Biochemist: This site mixes two kinds of chemistry. The target's helices offer greasy side chains such as Leu73, Trp76 and Leu77, but charged ones, including Arg10, Arg48, Glu47 and Glu72, sit close by. A binder has to cover the first without stranding the second. The target is an HTH arsR-type domain-containing protein from the Parcubacteria group, and the binder is a nanobody, numbered sequentially along its chain.

Target sequence: MLDALGLPLRRKLLKRLQKGGAMSLSKLADPFGMKLPRIHRQVMVLERVGLVTTHKRGRVRMCVYNRTGFAELAAWLRSQSQ

Starting nanobody: QVQLVESGGGLVQAGGSLRLACIASGRGPNVYVMAWFRQAPGKEREFVAAIIVVVNITYYGESVKGRFTISRDNAKNTVYLQMNRLKPEDTAVYFCAALQVRPGSIARYTFESFWGQGTQVTVSS

This is the structural model for those sequences.
Amino acid sequence: MLDALGLPLRRKLLKRLQKGGAMSLSKLADPFGMKLPRIHRQVMVLERVGLVTTHKRGRVRMCVYNRTGFAELAAWLRSQSQ
Amino acid sequence: QVQLVESGGGLVQAGGSLRLACIASGRGPNVYVMAWFRQAPGKEREFVAAIIVVVNITYYGESVKGRFTISRDNAKNTVYLQMNRLKPEDTAVYFCAALQVRPGSIARYTFESFWGQGTQVTVSS
Repeated sequence: MLDALGLPLRRKLLKRLQKGGAMSLSKLADPFGMKLPRIHRQVMVLERVGLVTTHKRGRVRMCVYNRTGFAELAAWLRSQSQ
Repeated sequence: QVQLVESGGGLVQAGGSLRLACIASGRGPNVYVMAWFRQAPGKEREFVAAIIVVVNITYYGESVKGRFTISRDNAKNTVYLQMNRLKPEDTAVYFCAALQVRPGSIARYTFESFWGQGTQVTVSS
């Protein structure tokens, strides 16, 4: 079962990245007042389904909204309509 | 491996409503996308609705938009399809499908899909 307590947070994180563009994990976390590992776990859920990508730039983990991930999911849904 | 069981199909008069359920079970990772498809005799399988369960983002086929609603029980691995204002043209076998997306694939993402056996919906005029 997915982490139901994390669902509202995941929606907010995704929206923030969609509107604000690429940002570090710490900058992404700032308005939520939570410990960084808690935010990171939710970002990992989003990354596993292709909605966010992350990469390290030096000692900083950057988080990026993945428009392509949504396109791939939509294409999969269309391909199953045959 | 994820297993899907549909329920809630049946016979209903035009203008009526039905609620389908799809229960996902198994020991594998959580399902990330759940969807409904339908197939009438002699026609191609048609996309009906989908939900990205990690964020509850929904999508609908044009023929059902405004009449059908996909939803999810946050406490269960169950997805519902509420079908309102049913028409004879909605008569079909309705299939639940689930998609797991695995990160790190060479081609960006690897999809693994699972399908239920289907449930018959018949709308009489």

Structural biologist: Everything we discuss, structures and outcomes alike, comes out of a model; none of it has been measured. In the starting model, the nanobody's Leu99 and Phe111 lie against the target's Trp76, Ala50 and Phe47 against Leu77, and Val54 and Tyr32 against Val49. Each mutant is compared with the parent, meaning the best design so far.

Biochemist: Start in CDR1. True or false: Tyr32Asp strengthens binding to the target.

Structural biologist: False; binding is predicted to get weaker, so the parent stays. Tyr32 packs against the target's Val49, while the model cannot place Asp32 with confidence. A likely reason is that a small, charged side chain gives up the aromatic packing without a dependable replacement.

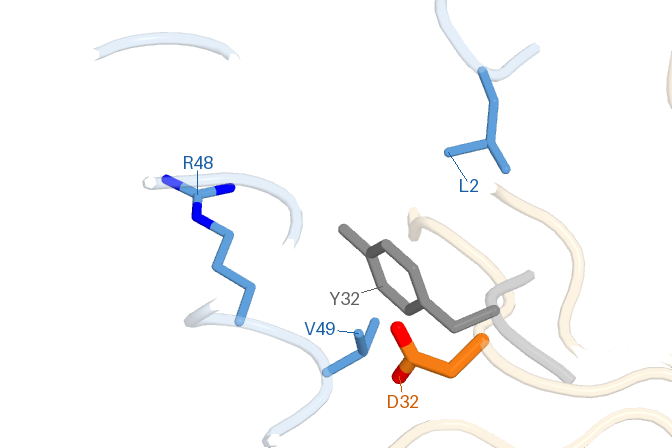
Close-up of Tyr32Asp laid onto the earlier design's pose, with the old side chain gray, the new one orange and target residues Leu2, Arg48 and Val49 blue. The close-ups each come from a single predicted structure, whose polar contacts are dashed; the text goes by what most predictions agree on, which may be fewer bonds.

Biochemist: Now CDR3. Characterise the binding outcome of Arg102Ser plus Phe111Trp.

Structural biologist: Impaired binding, by prediction, and the parent is kept. Arg102 has no steady partner on the target, but Phe111 packs on Glu72, Leu73 and Trp76. Neither new side chain has a reliable modelled position. The bulkier Trp111 may fit poorly where Phe111 sat, though the pair was not separated.

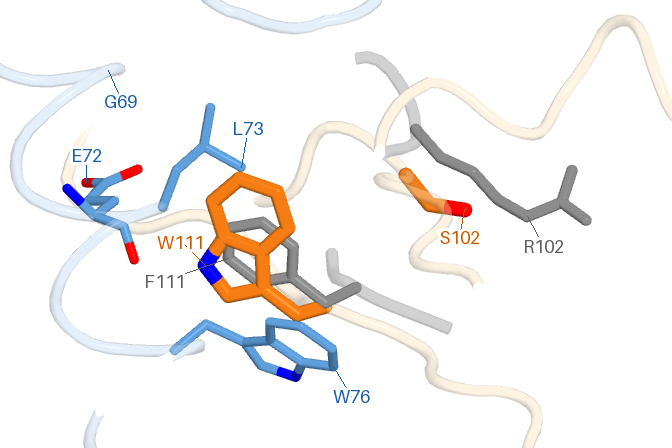
Close-up of Phe111Trp and Arg102Ser laid onto the earlier design's pose, with target residues Gly69, Glu72, Leu73 and Trp76.

Biochemist: Can the Pro103Arg mutant, also in CDR3, out-bind the parent?

Structural biologist: No, it is predicted to tie, and the parent remains. Pro103 has no lasting contact; Arg103 forms a salt bridge with the target's Glu47. Meanwhile the binder's Tyr109 loses its packing on Glu72. The gain in charge pairing may simply be offset by that loss.

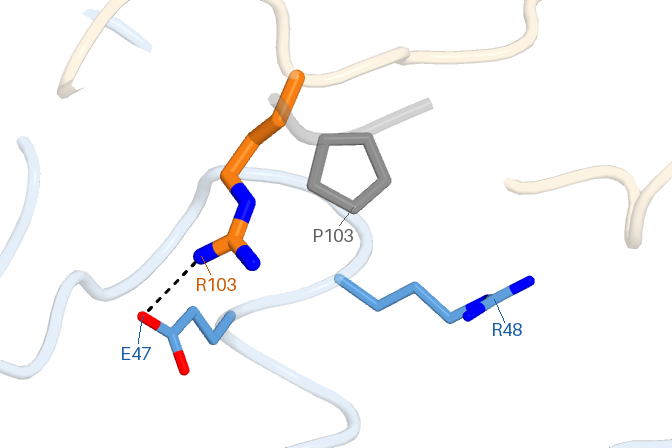
Close-up of Pro103Arg, with target residues Glu47 and Arg48.

Biochemist: True or false: the triple edit Tyr32Asp, Val53Leu and Arg108Gly strengthens binding.

Structural biologist: False; the model expects weaker binding, and the parent stands. Three contacts are at stake: Tyr32 on Val49, Val53 in CDR2 on Leu2, and Arg108 in CDR3 on Thr68 and Glu72. None of the replacements is placed with confidence. Tyr32Asp alone was also predicted to hurt, so it may contribute here; the other two edits can't be judged separately.

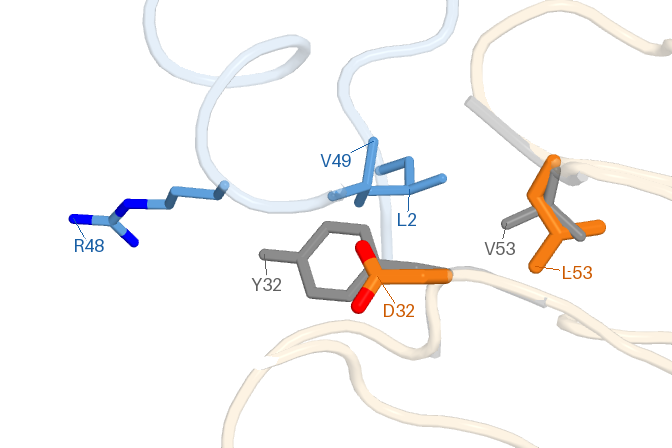
Close-up of Tyr32Asp and Val53Leu laid onto the earlier design's pose, with target residues Leu2, Arg48 and Val49.

Biochemist: Characterise the outcome of Val53Leu, Pro103Arg and Tyr109Arg together.

Structural biologist: Improved binding, as predicted, and this mutant becomes the parent. Leu53 makes only light contact with Leu2, Leu7 and Arg10, where Val53 packed on Leu2. Arg103 has no steady contact this time. Arg109 is the visible change: Tyr109 packed on Glu72, whereas Arg109 forms a salt bridge with it and also packs on Gly50. The binder's Val101 now packs on Arg48 as well. Opposite charges meeting at Glu72 may help, but the three edits share the credit.

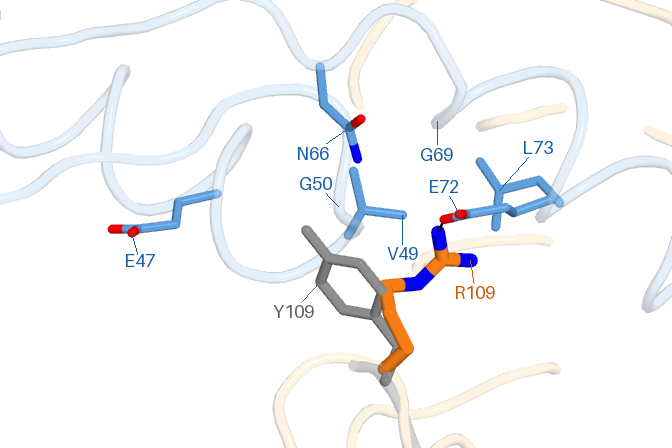
Close-up of Tyr109Arg, with target residues Glu47, Val49, Gly50, Asn66, Gly69, Glu72 and Leu73.

Biochemist: Back to CDR1. Can the Val33Phe mutant out-bind the new parent?

Structural biologist: No, it ties in the predictions, so the parent is unchanged. Val33 only grazes Leu73 and Leu77, while Phe33 packs on both. Phe37 also gains packing on Leu77, and Tyr59 on Phe70. Against that, Arg45 loses a backbone-to-backbone hydrogen bond with Gln82, which may cancel the extra greasy contact.

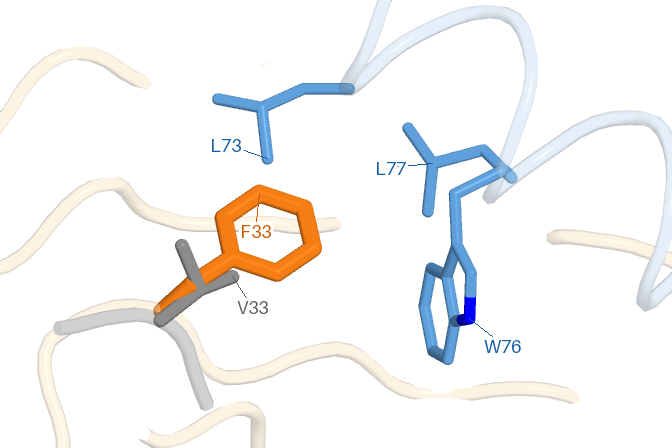
Close-up of Val33Phe, with target residues Leu73, Trp76 and Leu77.

Biochemist: True or false: Val55Ser, Leu99Gln and Val101Glu, made together, strengthen binding.

Structural biologist: False; binding is predicted to be far weaker, and the parent is retained. In CDR2, Val55 packs on Leu51 and its backbone hydrogen-bonds to Arg11. In CDR3, Leu99 packs on Trp76 and Val101 on Arg48. The model finds no dependable position for any of the new residues. All three edits swap a greasy side chain for a polar or charged one, which probably suits these surfaces badly, but their shares are unknown.

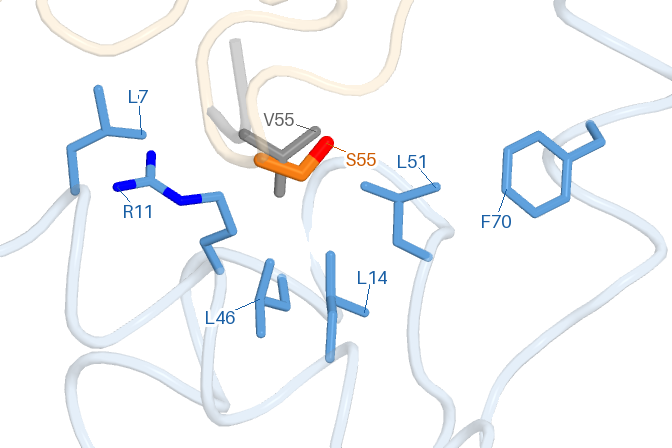
Close-up of Val55Ser, with target residues Leu7, Arg11, Leu14, Leu46, Leu51 and Phe70.

Biochemist: Characterise the binding outcome of Ile57Thr in CDR2 with Arg102Ser in CDR3.

Structural biologist: Improved binding is predicted, and the pair is carried forward into the new parent. Thr57 still packs on Phe70, as Ile57 did, and position 102 lacks a steady contact before and after. Val33 gains packing on Leu77, but Ile52 loses Phe70, Ser113 loses Trp76 and Trp115 loses Gln80. The contacts do not explain the gain.

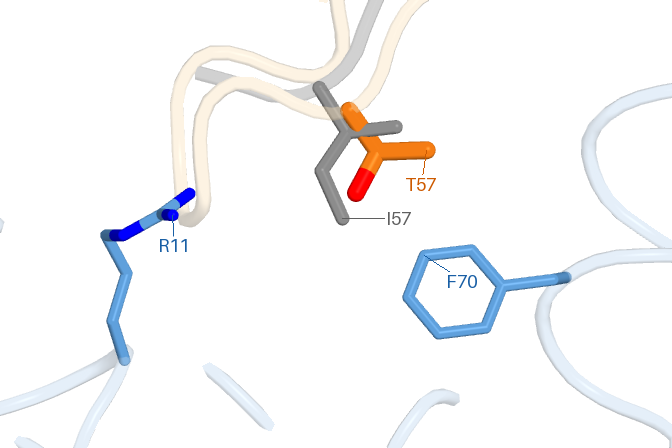
Close-up of Ile57Thr, with target residues Arg11 and Phe70.

Biochemist: Can a mutant with Val55Gln and Asn56Met, both in CDR2, out-bind that parent?

Structural biologist: No, it falls far short by prediction, and the parent holds. Val55 packs on Arg11, Leu51 and Phe70 while its backbone hydrogen-bonds to Arg11; Asn56 packs on Leu7. Neither replacement settles into a trustworthy position. Gln55 is larger and more polar than valine, a plausible liability beside Leu51 and Phe70, although Asn56Met could also be to blame.

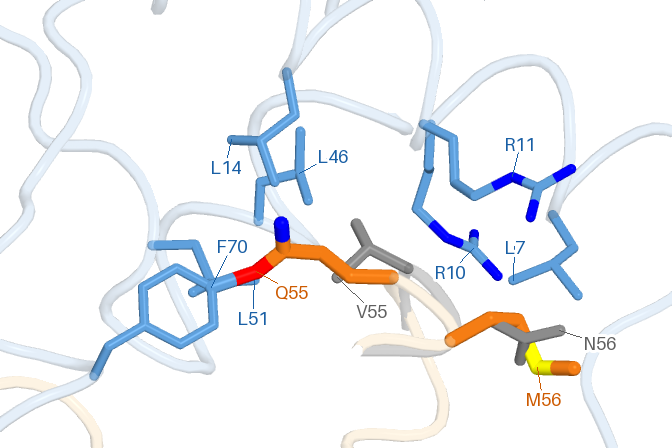
Close-up of Val55Gln and Asn56Met, with target residues Leu7, Arg10, Arg11, Leu14, Leu46, Leu51 and Phe70.

Biochemist: True or false: Leu53Gly plus Val54Ile strengthens binding.

Structural biologist: False; the prediction is weaker binding, and the parent stays in place. Leu53 packs on Leu2, but Gly53 makes only slight contact with Leu2 and Leu7. Ile54 keeps Val54's backbone hydrogen bond to Arg10 and its packing on Val45, Leu46 and Val49, and adds Leu2 and Arg10. Tyr32 also gains Leu2, and Ile52 gains Phe70. Losing the side chain at 53 may matter, but on balance these contacts don't account for the drop.

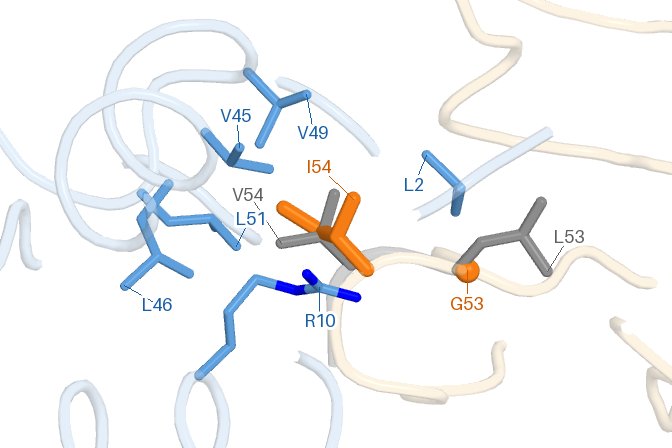
Close-up of Val54Ile and Leu53Gly, with target residues Leu2, Arg10, Val45, Leu46, Val49 and Leu51.

Biochemist: Characterise the outcome of Val31Arg in CDR1 with Gly104Ile in CDR3.

Structural biologist: Impaired binding, according to the model, so the parent is not replaced. The whole pose shifts. Val31 packs on Leu2, whereas Arg31 just brushes Val49; position 104 has no steady contact either way. Tyr32's side chain gains a hydrogen bond to the backbone of Gly69, Val33 moves from Leu77 to Leu73, and Ala35 reaches Trp76. Ala50 loses Leu77, and Phe47 loses its backbone hydrogen bond to Ser81. Trading a greasy contact for a charged side chain with little to hold may be part of it.

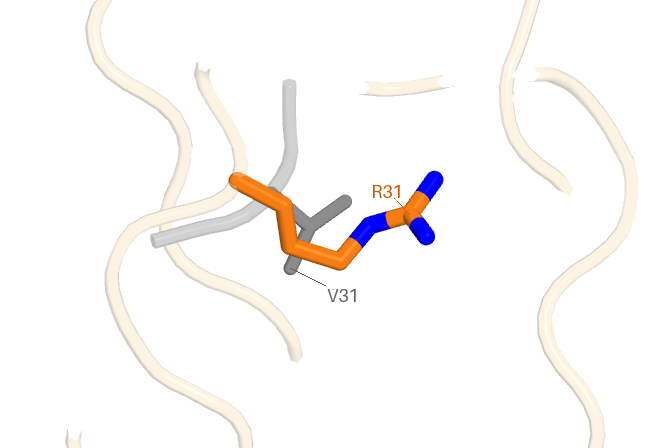
Close-up of Val31Arg, the old binder laid onto the new pose, with no target residue close enough to be drawn.

Biochemist: Can the mutant carrying Ala50Ile, Leu99Ser and Ser113Asp out-bind the parent?

Structural biologist: No, it is predicted to fall far short; the parent survives. Ile50, in CDR2, packs on Leu73 as well as the Leu77 that Ala50 touched. But Ser99 loses Leu99's packing on Trp76, and Asp113 loses Ser113's faint contact with Gln80. The pose shifts too: Val33 comes off Leu77, Val55 off Phe70, and Tyr59's side chain gives up its hydrogen bond to Phe70's backbone. Leaving Trp76 without its greasy partner is a reasonable suspect, not a proven one.

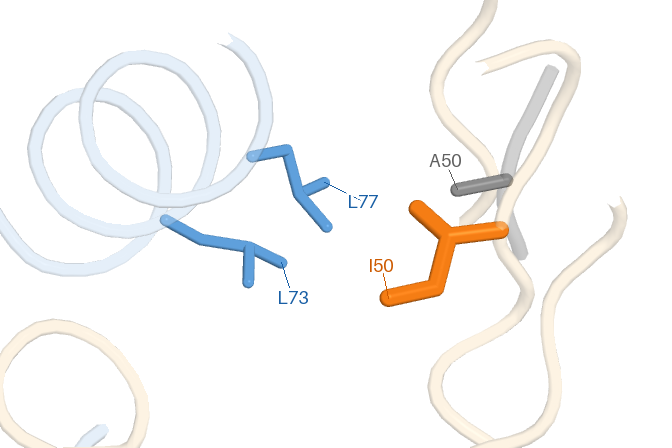
Close-up of Ala50Ile, with target residues Leu73 and Leu77.

Biochemist: True or false: Ala50Tyr, Val55Gln and Arg109Gln together strengthen binding.

Structural biologist: False; much weaker binding is predicted, and the parent keeps its place. Ala50 packs on Leu77, and Val55 has its Arg11, Leu51 and Phe70 contacts. Arg109 packs on Val49 and Gly50 and forms the salt bridge with Glu72. The modelled positions of all three new residues are unreliable. Uncharged Gln109 cannot form a salt bridge, which may add to the damage, but no edit is isolated.

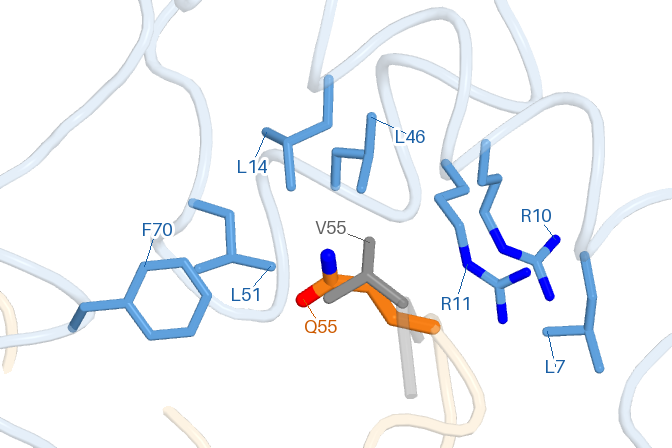
Close-up of Val55Gln, with target residues Leu7, Arg10, Arg11, Leu14, Leu46, Leu51 and Phe70.

Biochemist: Characterise the binding outcome of Tyr32Asp, Ile52Leu and Phe111Tyr.

Structural biologist: Improved binding, again as a prediction, and this mutant is the new parent. Tyr32 packed on Val45 and Val49; Asp32 keeps Val49 and forms a salt bridge with Arg48. In CDR2, Ile52 packed on Leu73 alone, while Leu52 also covers Leu51 and Phe70. Tyr111 keeps Phe111's packing on Leu73 and Trp76. Val33 trades Leu77 for Leu73, Tyr59 gains Leu73, and Arg45 gains a backbone hydrogen bond to Ser81. Arg109 loses Val49 and its Glu72 salt bridge. The new charge pair and wider greasy cover may both help; the trio doesn't say which counts more.

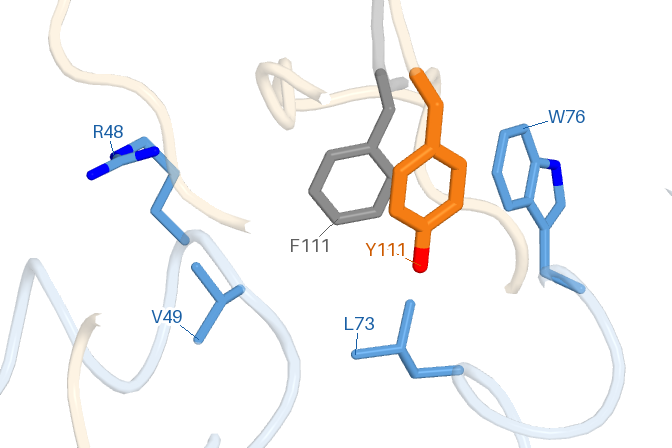
Close-up of Phe111Tyr, with target residues Arg48, Val49, Leu73 and Trp76.

Biochemist: Can the Thr110Ile mutant, in CDR3, out-bind this parent?

Structural biologist: Yes, it can, by prediction, and it takes over as the parent. Yet neither Thr110 nor Ile110 has a steady contact with the target. Phe37 gains packing on Leu77 and Arg109 on Gly50, but nothing shows how residue 110 would cause that, so the reason stays open.

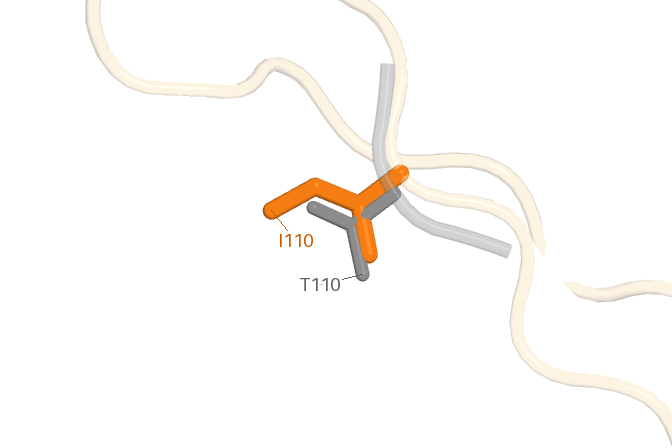
Close-up of Thr110Ile, with no target residue close enough to be drawn.

Biochemist: True or false: Leu52Ile strengthens binding.

Structural biologist: False; binding is predicted to be far weaker, and the parent stands. Leu52 packs on Leu51, Phe70 and Leu73, but Ile52 reaches only Leu73. Val55 loses Arg11, Tyr59 loses Leu77 and Tyr111 loses Leu73, while Phe47 gains a backbone hydrogen bond to Ser81. Leucine and isoleucine are equally greasy and differ in branching, so side-chain shape is probably what matters.

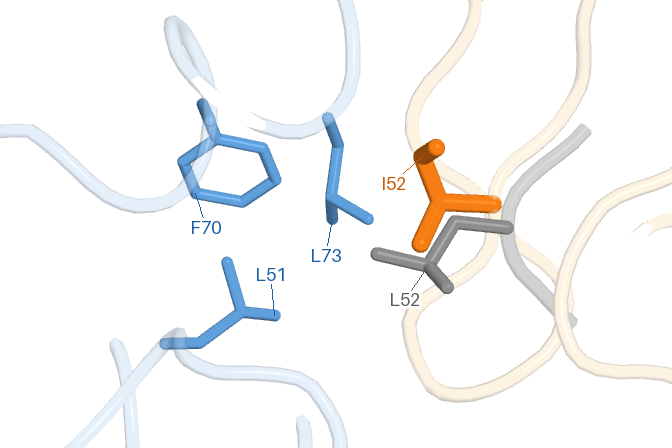
Close-up of Leu52Ile, with target residues Leu51, Phe70 and Leu73.

Biochemist: Which design is best overall, then?

Structural biologist: The Thr110Ile mutant, with all the edits carried forward before it. It is predicted to bind far better than the starting nanobody.

Best design: QVQLVESGGGLVQAGGSLRLACIASGRGPNVDVMAWFRQAPGKEREFVAAILLVVNTTYYGESVKGRFTISRDNAKNTVYLQMNRLKPEDTAVYFCAALQVSRGSIARRIYESFWGQGTQVTVSS

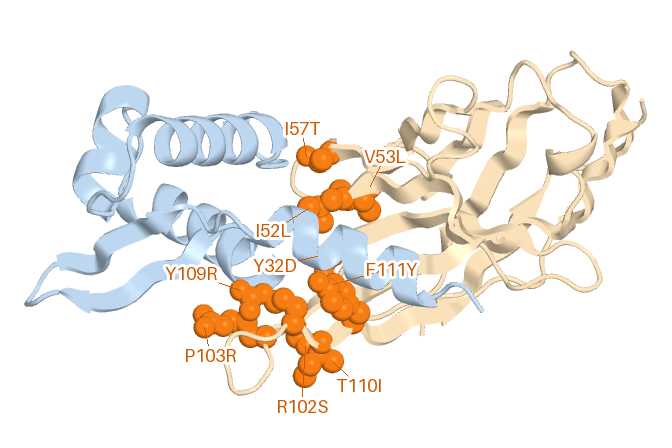
The whole final complex, with the target pale blue, the binder pale orange and the side chains that differ from the start shown as orange spheres.

Biochemist: So what does this target want from a binder?

Structural biologist: The predictions favor a greasy core with charges placed around it. Leucine at 52 is the clearest lesson, because changing it to isoleucine alone costs a great deal. Valine at 55 covers Leu51 and Phe70, and leucine at 99 covers Trp76; every polar replacement at either position came in a far weaker mutant, though always with other edits. Small Ala50 faces Leu77, and larger residues there appeared only in failing combinations. Position 33 accepts valine or phenylalanine equally. At 111, phenylalanine and tyrosine both serve against Leu73 and Trp76, while tryptophan is doubtful.

Biochemist: And the charges?

Structural biologist: They should meet a partner. In the best model, Asp32 pairs with Arg48 and Arg103 with Glu47, while Arg109's side chain hydrogen-bonds to the backbones of Glu47 and Arg48. Context matters: Asp32 alone weakened the starting design, and Arg103 alone only tied. Avoid polar or charged side chains against the greasy patch, and be wary of glutamate at 101, near Arg48 and Val49, though it was tried only alongside other edits. Keep Ile110 as a predicted gain whose cause is unknown.